Mutating a minibinder against a Dendrobium phytocyanin domain-containing protein

The target is a phytocyanin domain-containing protein from Dendrobium.

Target sequence: MAQQRLWVALLVILLLKSKPTESNHYVVGDNEGWTYGVSSWPKGKVFYHNNVLVCMYEAVFNYQAGFHNVVRVNRHEYETCQPNPNSKTYDSGHDELRLKRGMNYFICSVPGHCHDGGMNISINAL

Starting binder sequence: PSPEERLRRIEARMLDEDYAQFLRNPEAIKREQGISEAEARAQLREQFRKIRAYFRSKRRAAREARRAAQQ

This is the structural model for those sequences.
């Protein structure tokens, strides 16, 4: 009886530890969110891409609506802080964007925020 | 101008641009978030504090880099 309860408890603990219940979300900037100087946030982190057959991985952008936006850009647009005029702009204050395999680039296109404010990130998703 | 003075000028411009953006669309911010004018102004003040903190950190880093280069 007591040994059965112990084995069940250990099994539940092991299942909870082994469950892929860890966030499929990378919260950009952690508690500070999508804000000035976030460009350093990816350093030292490991990212995986969104694969619907395995796991969904997204970057989450939290910010005060009306003060920032999120634009997925290519390398050139990232380096120049100049998004394509046709790019989708996310501005809800809570945006969830799927990570593609390889390089993912995101900027805030509010004037000055990317170039001068360090609101640009690059993520290599494995 | 020194790197620190250049950063102060950039900071001032960013504060002015964000304020001008707020003045152009105060009703859009209030409607999108369902907040009062006072709450919107509090959010703007918080954004300004973040901008100032960021540029203070950048000026500190510039001083440290210059000091290291002189050694």
């Amino acid at each position: 009886m007591a040994q059965q309860r112990l084995w069940v408890a250990l099994l539940v603990i092991l299942l909870l530890k082994s469950k892929p219940t860890e966030s499929n979300h990378y919260v950009v900037g952690d508690n500070e969110g999508w804000t000035y100087g976030v460009s350093s946030w990816p350093k030292g982190k490991v990212f995986y891409h969104n694969n619907v057959l395995v796991c969904m991985y997204e970057a989450v952008f939290n910010y005060q609506a009306g003060f920032h936006n999120v634009v997925r850009v290519n390398r050139h647009e990232y380096e120049t802080c100049q998004p394509n005029p046709n790019s989708k702009t996310y501005d809800s204050g809570h945006d969830e964007l799927r990570l593609k395999r390889g390089m993912n680039y995101f900027i805030c296109s509010v004037p000055g925020h990317c170039h001068d404010g360090g609101m640009n990130i690059s993520i290599n998703a494995l | 101008p020194s790197p620190e003075e250049r950063l102060r000028r950039i900071e001032a411009r960013m504060l002015d641009e964000d304020y001008a953006q707020f003045l152009r669309n105060p009703e859009a911010i209030k409607r999108e978030q369902g907040i009062s004018e006072a709450e919107a102004r509090a959010q703007l003040r918080e954004q300004f504090r973040k901008i100032r903190a960021y540029f203070r950190s950048k000026r500190r880093a510039a001083r440290e880099a210059r000091r290291a280069a002189q050694q």

Every structure and binding outcome described here comes from computation, not from measurement.

The first trial makes the mutation Gln43Met in the binder's second helix, and predicted binding is essentially unchanged. Methionine lies against the target's Gln64 and Phe67 just as glutamine does, which suggests that the side-chain amide is dispensable. The binder's Gln33 loses its hydrogen bonds to the target's Gln64 and Ala65 backbone. The starting design remains the current lead.

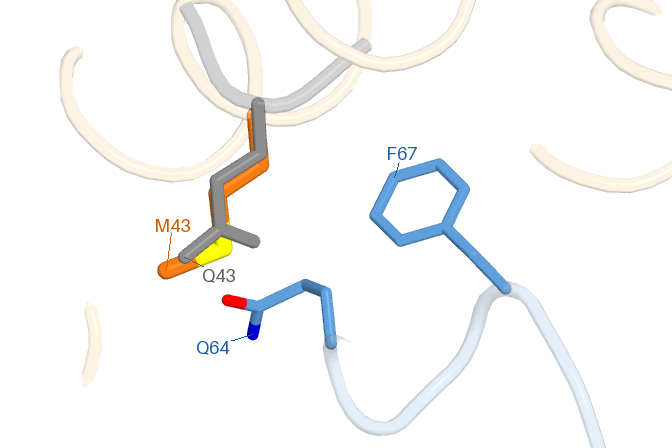
Gln43Met is shown beside the target's Gln64 and Phe67, with the old side chain gray, the new one orange and target residues blue. In every panel, a dashed line is a polar contact in that particular model; the description keeps to bonds found in a majority of the models.

Asp18Thr, in the first helix, is predicted to improve binding. Aspartate hydrogen bonds to the target's Tyr36 and His113, whereas threonine rests against the target's Phe67. The binder's Gln47 gains hydrogen bonds to the target's Tyr36 and Gln64, while its Gln33 releases Gln64. Burying a carboxylate costs it favorable contacts with water, so a small neutral residue may suit this aromatic neighborhood better. Thr18 joins the current lead.

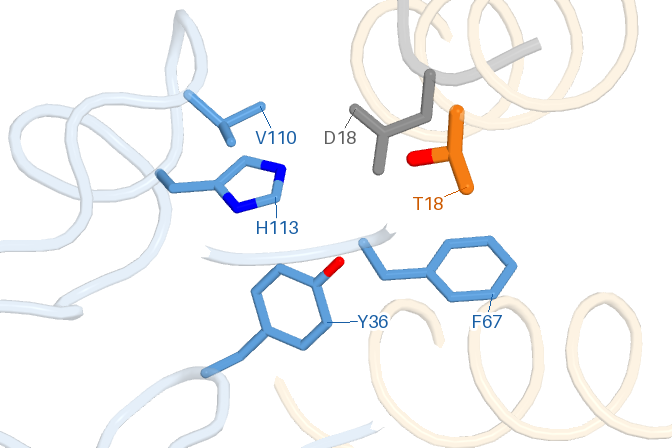
Asp18Thr is shown with the target's Tyr36, Phe67, Val110 and His113.

The next trial, Met14Leu + Glu17Ile + Gln47Glu, improves predicted binding. Leu14 keeps methionine's contacts with the target's Tyr36 and Gly112, but not Asp116. Ile17 meets the target's nonpolar Pro111, where glutamate had no lasting partner. Glu47 stays against the target's Phe67 and keeps the hydrogen bonds to Gln64 and His68, dropping the one to Tyr36. The binder's Gln21 and Phe22 also engage Phe67, with Gln21 bonding to its backbone. No single mutation can be credited, and all three are carried forward.

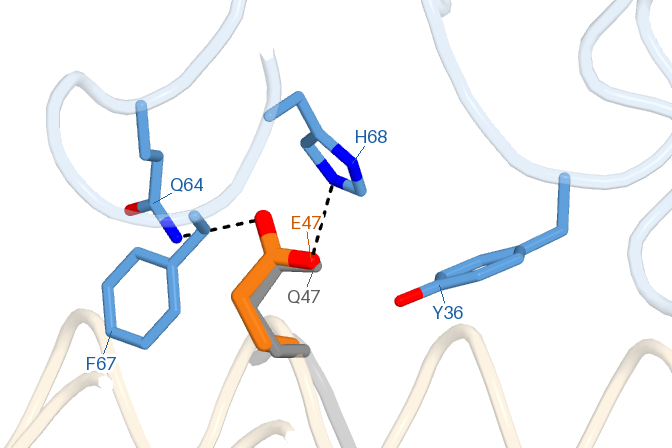
Gln47Glu is shown with the target's Tyr36, Gln64, Phe67 and His68.

Ile17Leu is predicted to impair binding. Isoleucine sits against the target's Pro111, but leucine only grazes it, and the binder's Gln21 loses its hold on the target's Phe67. Since the two side chains are isomers, shape is the likely cause: isoleucine branches closer to the backbone and appears to fit the proline ring better. Ile17 stays.

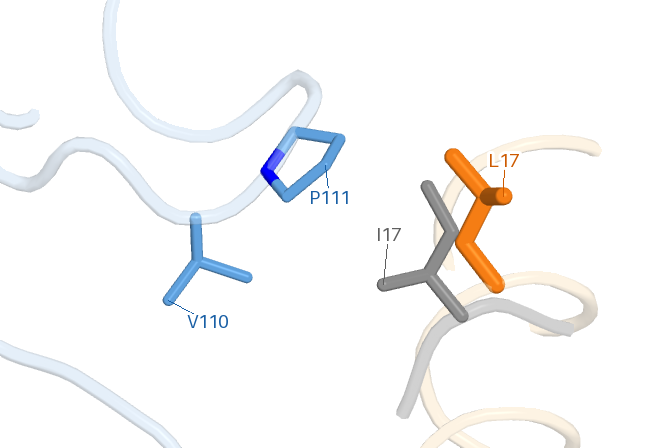
Ile17Leu is shown with the target's Val110 and Pro111.

With Phe22Trp, predicted binding holds about level. Both side chains lie against the target's Phe67, so the site seems to accept a larger aromatic ring without profiting from it. The current lead keeps Phe22.

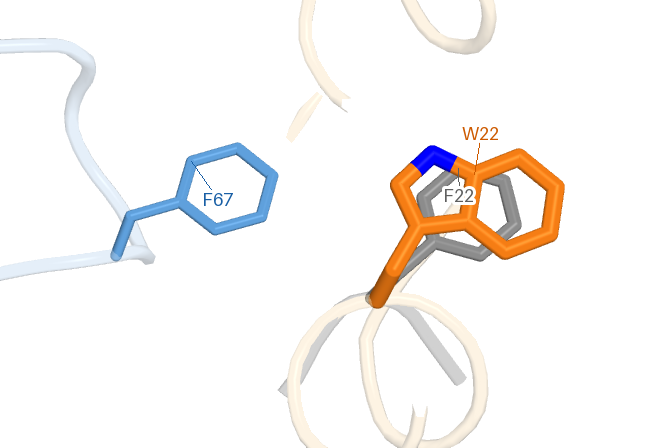
Phe22Trp is shown with the target's Phe67.

Leu14Glu + Ile17Met + Lys50Gln is predicted to impair binding greatly. Glu14 hydrogen bonds to the target's Tyr36 and His113 but leaves Gly112, Met17 still meets Pro111, and Gln50 moves from Tyr36 to bond with Thr35. The target's Glu32 gains a salt bridge to the binder's Arg49 but also faces the like charge of the binder's Glu46, whose chain-mate Gln21 loses its backbone hydrogen bond. Glu14 puts a carboxylate back where Asp18 once bonded, a plausible liability, though this trial cannot isolate it. None is kept.

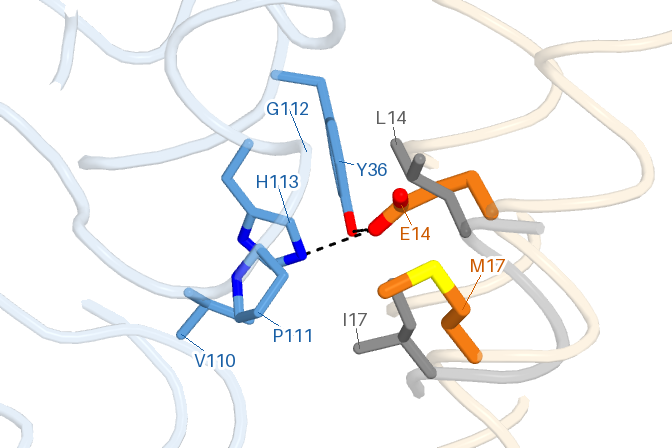
Leu14Glu and Ile17Met are shown with the target's Tyr36, Val110, Pro111, Gly112 and His113.

For Ile10Leu + Leu14Phe + Glu47Phe, predicted binding is greatly impaired. Leu10 touches the target's Asp116 as isoleucine does, and Phe14 extends the old contacts to His113, Asp116 and Gly117. Phe47 lies among the target's Tyr36, Phe67 and His68 but cannot form glutamate's hydrogen bonds to Gln64 and His68. The binder's Gln43 and Gln33 lose their grip on the target's Gln64 and Ala65, respectively. Broader nonpolar contact may be poor compensation for these polar links, and the set is discarded.

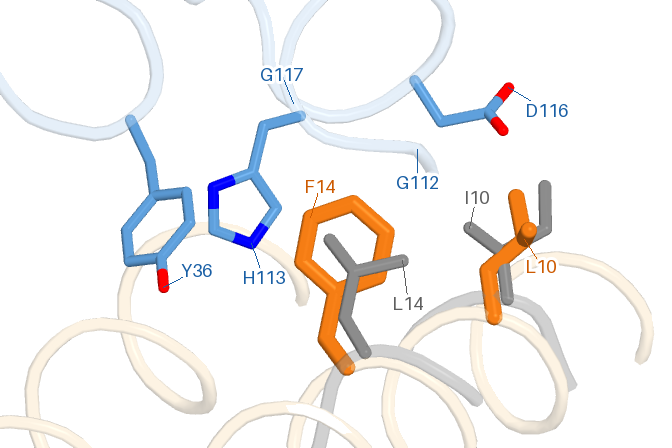
Leu14Phe and Ile10Leu are shown with the target's Tyr36, Gly112, His113, Asp116 and Gly117.

Gln21Glu impairs predicted binding. Glutamine lies along the target's Phe67 and hydrogen bonds to its backbone, whereas glutamate only brushes the target's Val110 and Pro111. The binder's Glu47 also switches its bond from the target's Gln64 to Tyr36. The side chains are nearly the same size, so a negative charge beside nonpolar residues is the likely problem. Gln21 is retained.

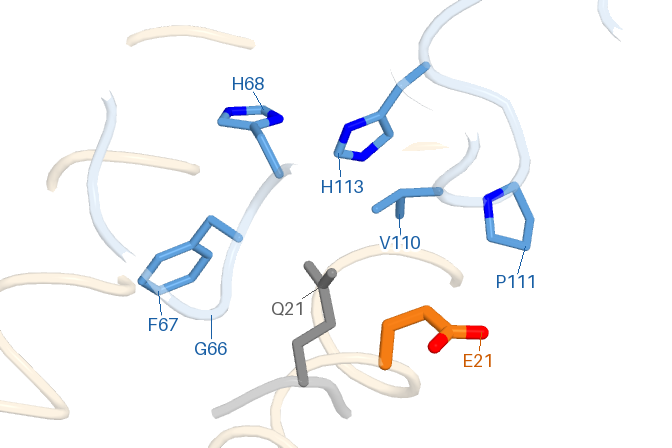
Gln21Glu is shown with the target's Gly66, Phe67, His68, Val110, Pro111 and His113.

Pro26Lys is predicted to improve binding. Neither residue makes a persistent contact with the target, so the effect is presumably indirect. Proline restricts the backbone, and replacing it may let this part of the first helix settle differently. The binder's Asn25 now hydrogen bonds to the backbone of the target's Gly66, and the binder's Gln21 and Gln43 reach the target's Val110 and Phe67, respectively, although Gln33 loses its backbone bond. Lys26 enters the current lead.

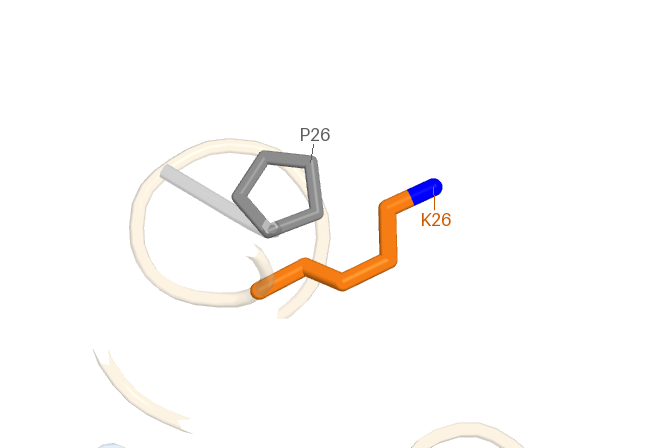
Pro26Lys is shown with no target residue near enough to be drawn.

The mutation Phe22Leu is predicted to impair binding. Leucine hardly reaches the target's Phe67, against which phenylalanine rests. The binder's Gln21 leaves the target's Val110, and the binder's Gln43 and Glu47 lose their hydrogen bonds to the target's Gln64. A broad, flat ring probably supports this region better than a short branched chain, and Phe22 stays.

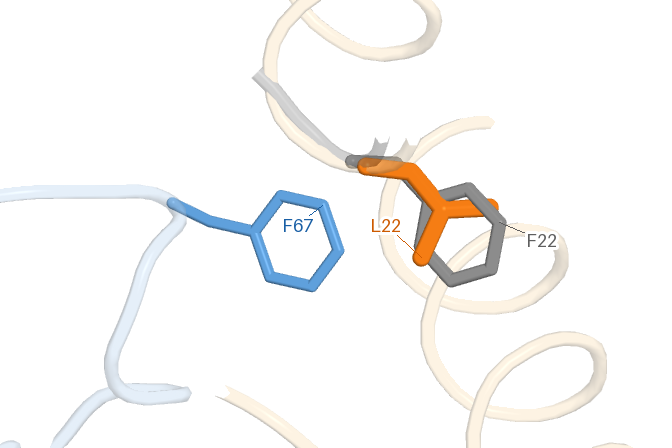
Phe22Leu is shown with the target's Phe67.

Gln21Asn + Glu47Gln + Lys50Tyr impairs predicted binding. The shorter Asn21 gives up the target's Phe67 and Val110 and only skims Gly66. Gln47 keeps the target's Phe67 and His68 but loses the bond to Gln64, while Tyr50 contacts Tyr36 as lysine does. The binder's Thr18 leaves the target's Phe67, and the binder's Asn25 and Gln43 lose hydrogen bonds. The target's Gln64 to Phe67 stretch seems less firmly held, but the blame cannot be apportioned. The current lead is unchanged.

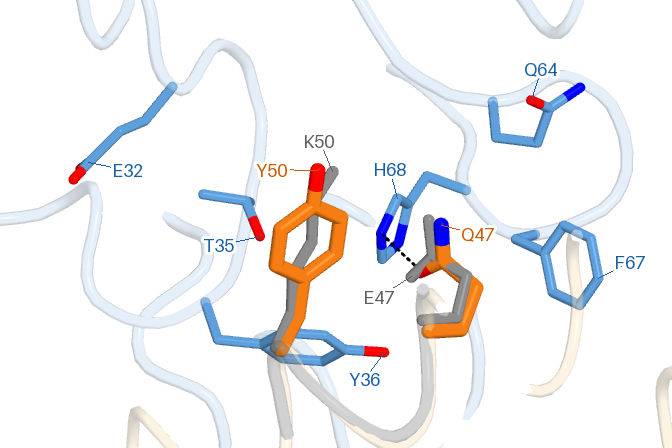
Glu47Gln and Lys50Tyr are shown with the target's Glu32, Thr35, Tyr36, Gln64, Phe67 and His68.

Phe22Ile + Glu47Ser + Phe55Asn is predicted to impair binding severely. Ile22 still touches the target's Phe67, but Ser47 appears too short to bond with Gln64 and His68, and Asn55 loses phenylalanine's faint contact with Asp116. The binder's Ile17 and Thr18 leave the target's Pro111 and Phe67, while the binder's Leu14 slides from the target's Gly112 toward Asp116 and Gly117. This suggests a shift of the first helix, to which any of the mutations could contribute. All are dropped.

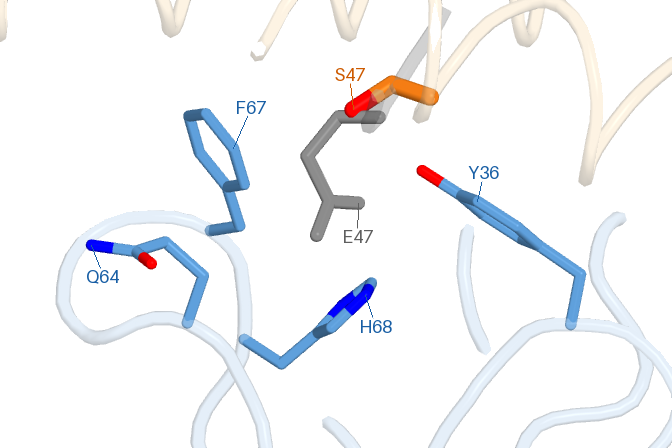
Glu47Ser is shown with the target's Tyr36, Gln64, Phe67 and His68.

Glu47Phe on its own greatly impairs predicted binding. No reliable bound arrangement emerges, so the new contacts cannot be described. Glutamate hydrogen bonds to the target's Gln64 and His68, and a bulky ring with no polar atoms presumably cannot take its place. This mutation could by itself account for the outcome of Ile10Leu + Leu14Phe + Glu47Phe. Glu47 remains.

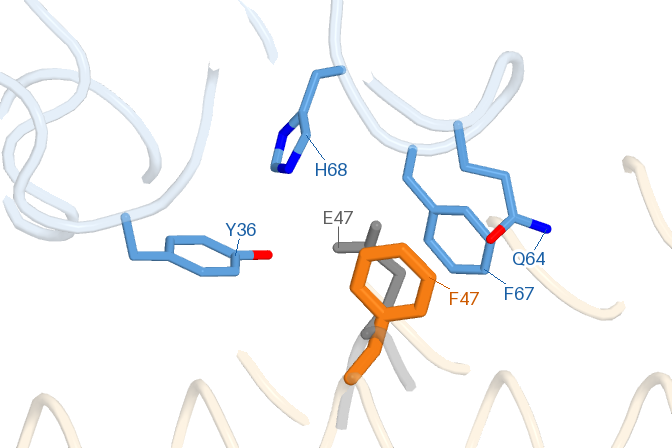
Glu47Phe is shown with the target's Tyr36, Gln64, Phe67 and His68.

With Phe22Met, predicted binding is impaired. Methionine does reach the target's Phe67, but the binder's Asn25 and Ile29 come away from the target's Gly66, and the binder's Gln21 from the target's Val110. Taken with the tryptophan and leucine variants, this suggests that position 22 benefits from an aromatic ring, beyond simple nonpolar contact. Phe22 is kept.

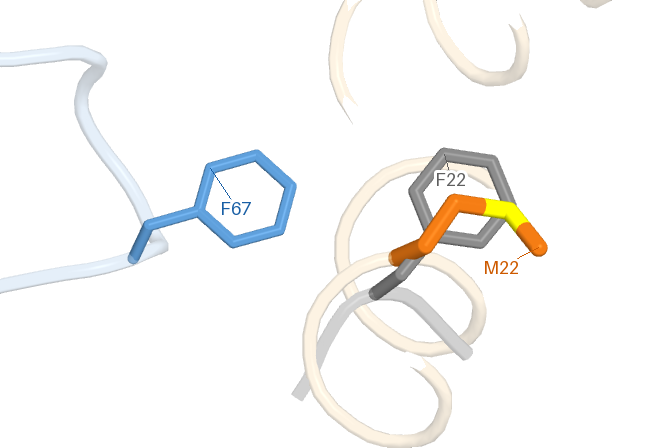
Phe22Met is shown with the target's Phe67.

Arg13Gln, in the first helix, makes no appreciable difference to predicted binding. Arginine forms a salt bridge with the target's Asp116, while glutamine finds no regular partner, and the binder's Ile29 slips off the target's Gly66. The bridge apparently adds little, as is common when water competes for both charges. The current lead keeps Arg13.

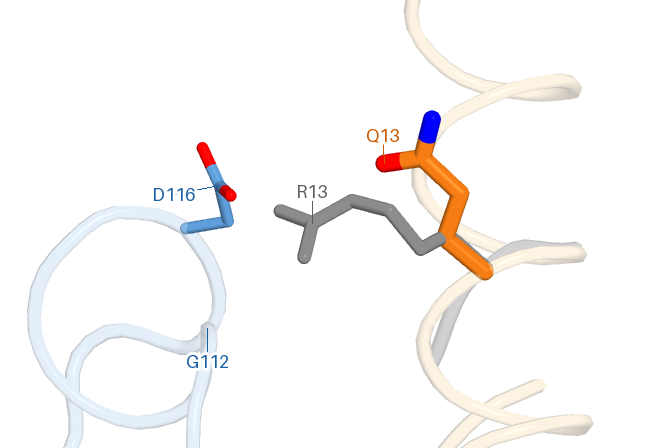
Arg13Gln is shown with the target's Gly112 and Asp116.

Gln21Thr leaves predicted binding about the same. Threonine loses glutamine's contact and backbone bond with the target's Phe67, and only lightly touches Gly66 and Val110. The binder's Ile29 gains Phe67 and its Glu47 bonds to the target's Tyr36, perhaps in compensation. The glutamine's hydrogen bond thus seems replaceable, which supports charge as the trouble with Glu21. Gln21 stays.

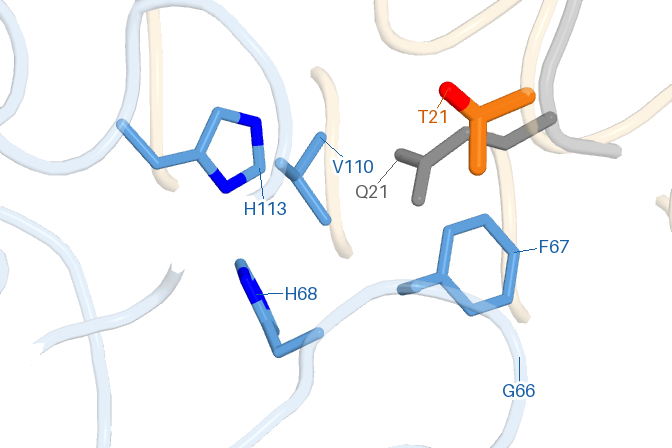
Gln21Thr is shown with the target's Gly66, Phe67, His68, Val110 and His113.

Tyr54Arg, in the second helix, is predicted to impair binding. Tyrosine covers the target's Tyr36, Gly37 and Gly117. Arginine keeps Gly117 and hydrogen bonds to the backbone there and at Asp116, but abandons Tyr36 and Gly37. The binder's Gln21 loses its backbone bond, and its Glu47 releases the target's Gln64. Glycines expose flat stretches of backbone, which a ring probably covers better than a flexible charged chain. Tyr54 is retained.

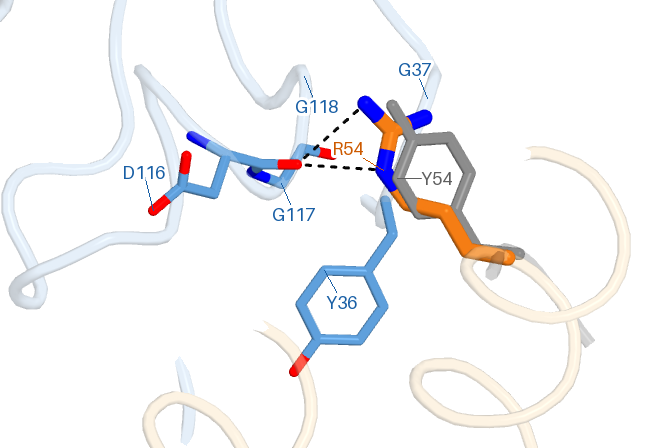
Tyr54Arg is shown with the target's Tyr36, Gly37, Asp116, Gly117 and Gly118.

Phe55Tyr impairs predicted binding. Phenylalanine only grazes the target's Asp116, whereas tyrosine hydrogen bonds to its backbone, and the binder's Gln21 gains a bond to the backbone of the target's Gly66. These added contacts do not explain the loss. Phe55 stays in the current lead.

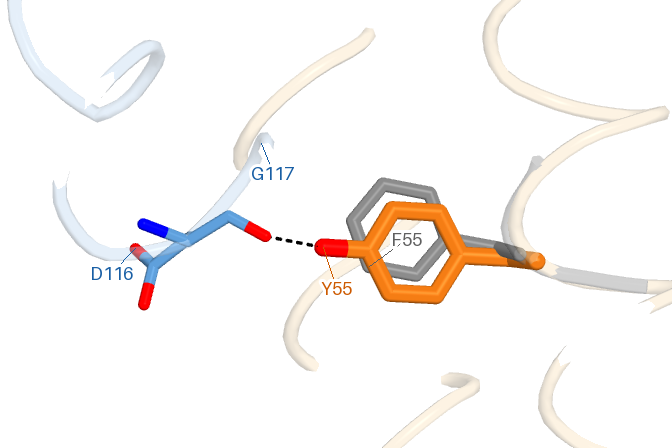
Phe55Tyr is shown with the target's Asp116 and Gly117.

Asn25Tyr is predicted to impair binding. Asparagine hydrogen bonds to the backbone of the target's Gly66, which tyrosine scarcely contacts. The binder's Gln21 also comes off the target's Phe67, and its Gln43 trades a backbone bond to the target's Gln64 for a side-chain one. A compact amide seems to suit this loop better than a large ring, and Asn25 is kept.

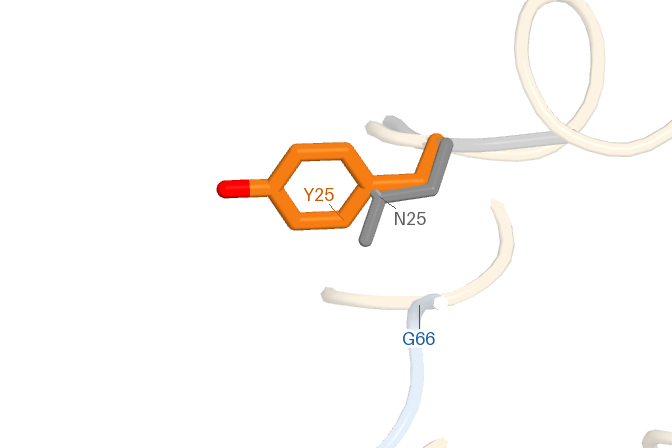
Asn25Tyr is shown with the target's Gly66.

The best design overall carries Met14Leu + Glu17Ile + Asp18Thr + Pro26Lys + Gln47Glu. Its interface is modelled with confidence, and it is predicted to bind far better than the starting design.

Final binder sequence: PSPEERLRRIEARLLDITYAQFLRNKEAIKREQGISEAEARAQLREEFRKIRAYFRSKRRAAREARRAAQQ

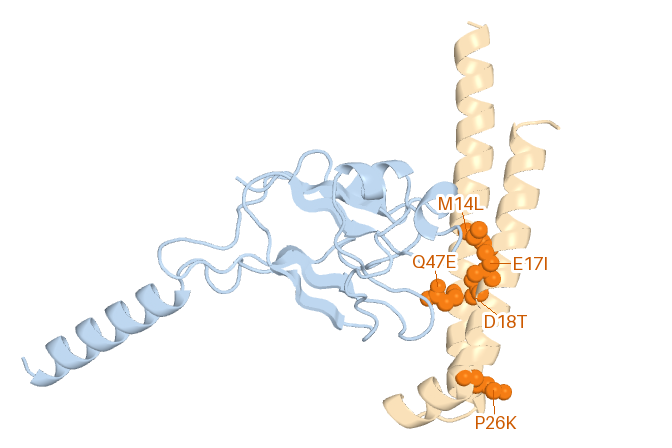
The final complex is shown with the target pale blue, the binder pale orange and the side chains that differ from the start as orange spheres.

The predictions favor a binder that surrounds the target's Phe67 from both helices, using positions 18, 21, 22, 43, 44 and 47. Position 47 does best with a long polar side chain, glutamate in the final design, that can hydrogen bond to the target's Gln64 and His68. Position 22 prefers an aromatic ring, position 18 a small neutral residue, and position 21 glutamine or threonine. The neighboring target residue Gly66 suits asparagine at binder position 25, with lysine preferred to proline at 26. Isoleucine at 17 fits the target's Pro111, leucine at 14 meets its Gly112, and tyrosine at 54 covers its Tyr36, Gly37 and Gly117, assisted at Tyr36 by the binder's Lys50 and Ile51. Positions 13 and 43 each tolerate the substitution tried.

The predictions disfavor phenylalanine at 47 most strongly, and also acidic residues at 18 and 21, leucine at 17, aliphatic replacements at 22, arginine at 54, and tyrosine at 25 or 55. A new hydrogen bond is not enough to justify a mutation: predicted binding depends more on fitting the target's nonpolar loop surfaces while keeping a polar partner for its Gln64 and His68.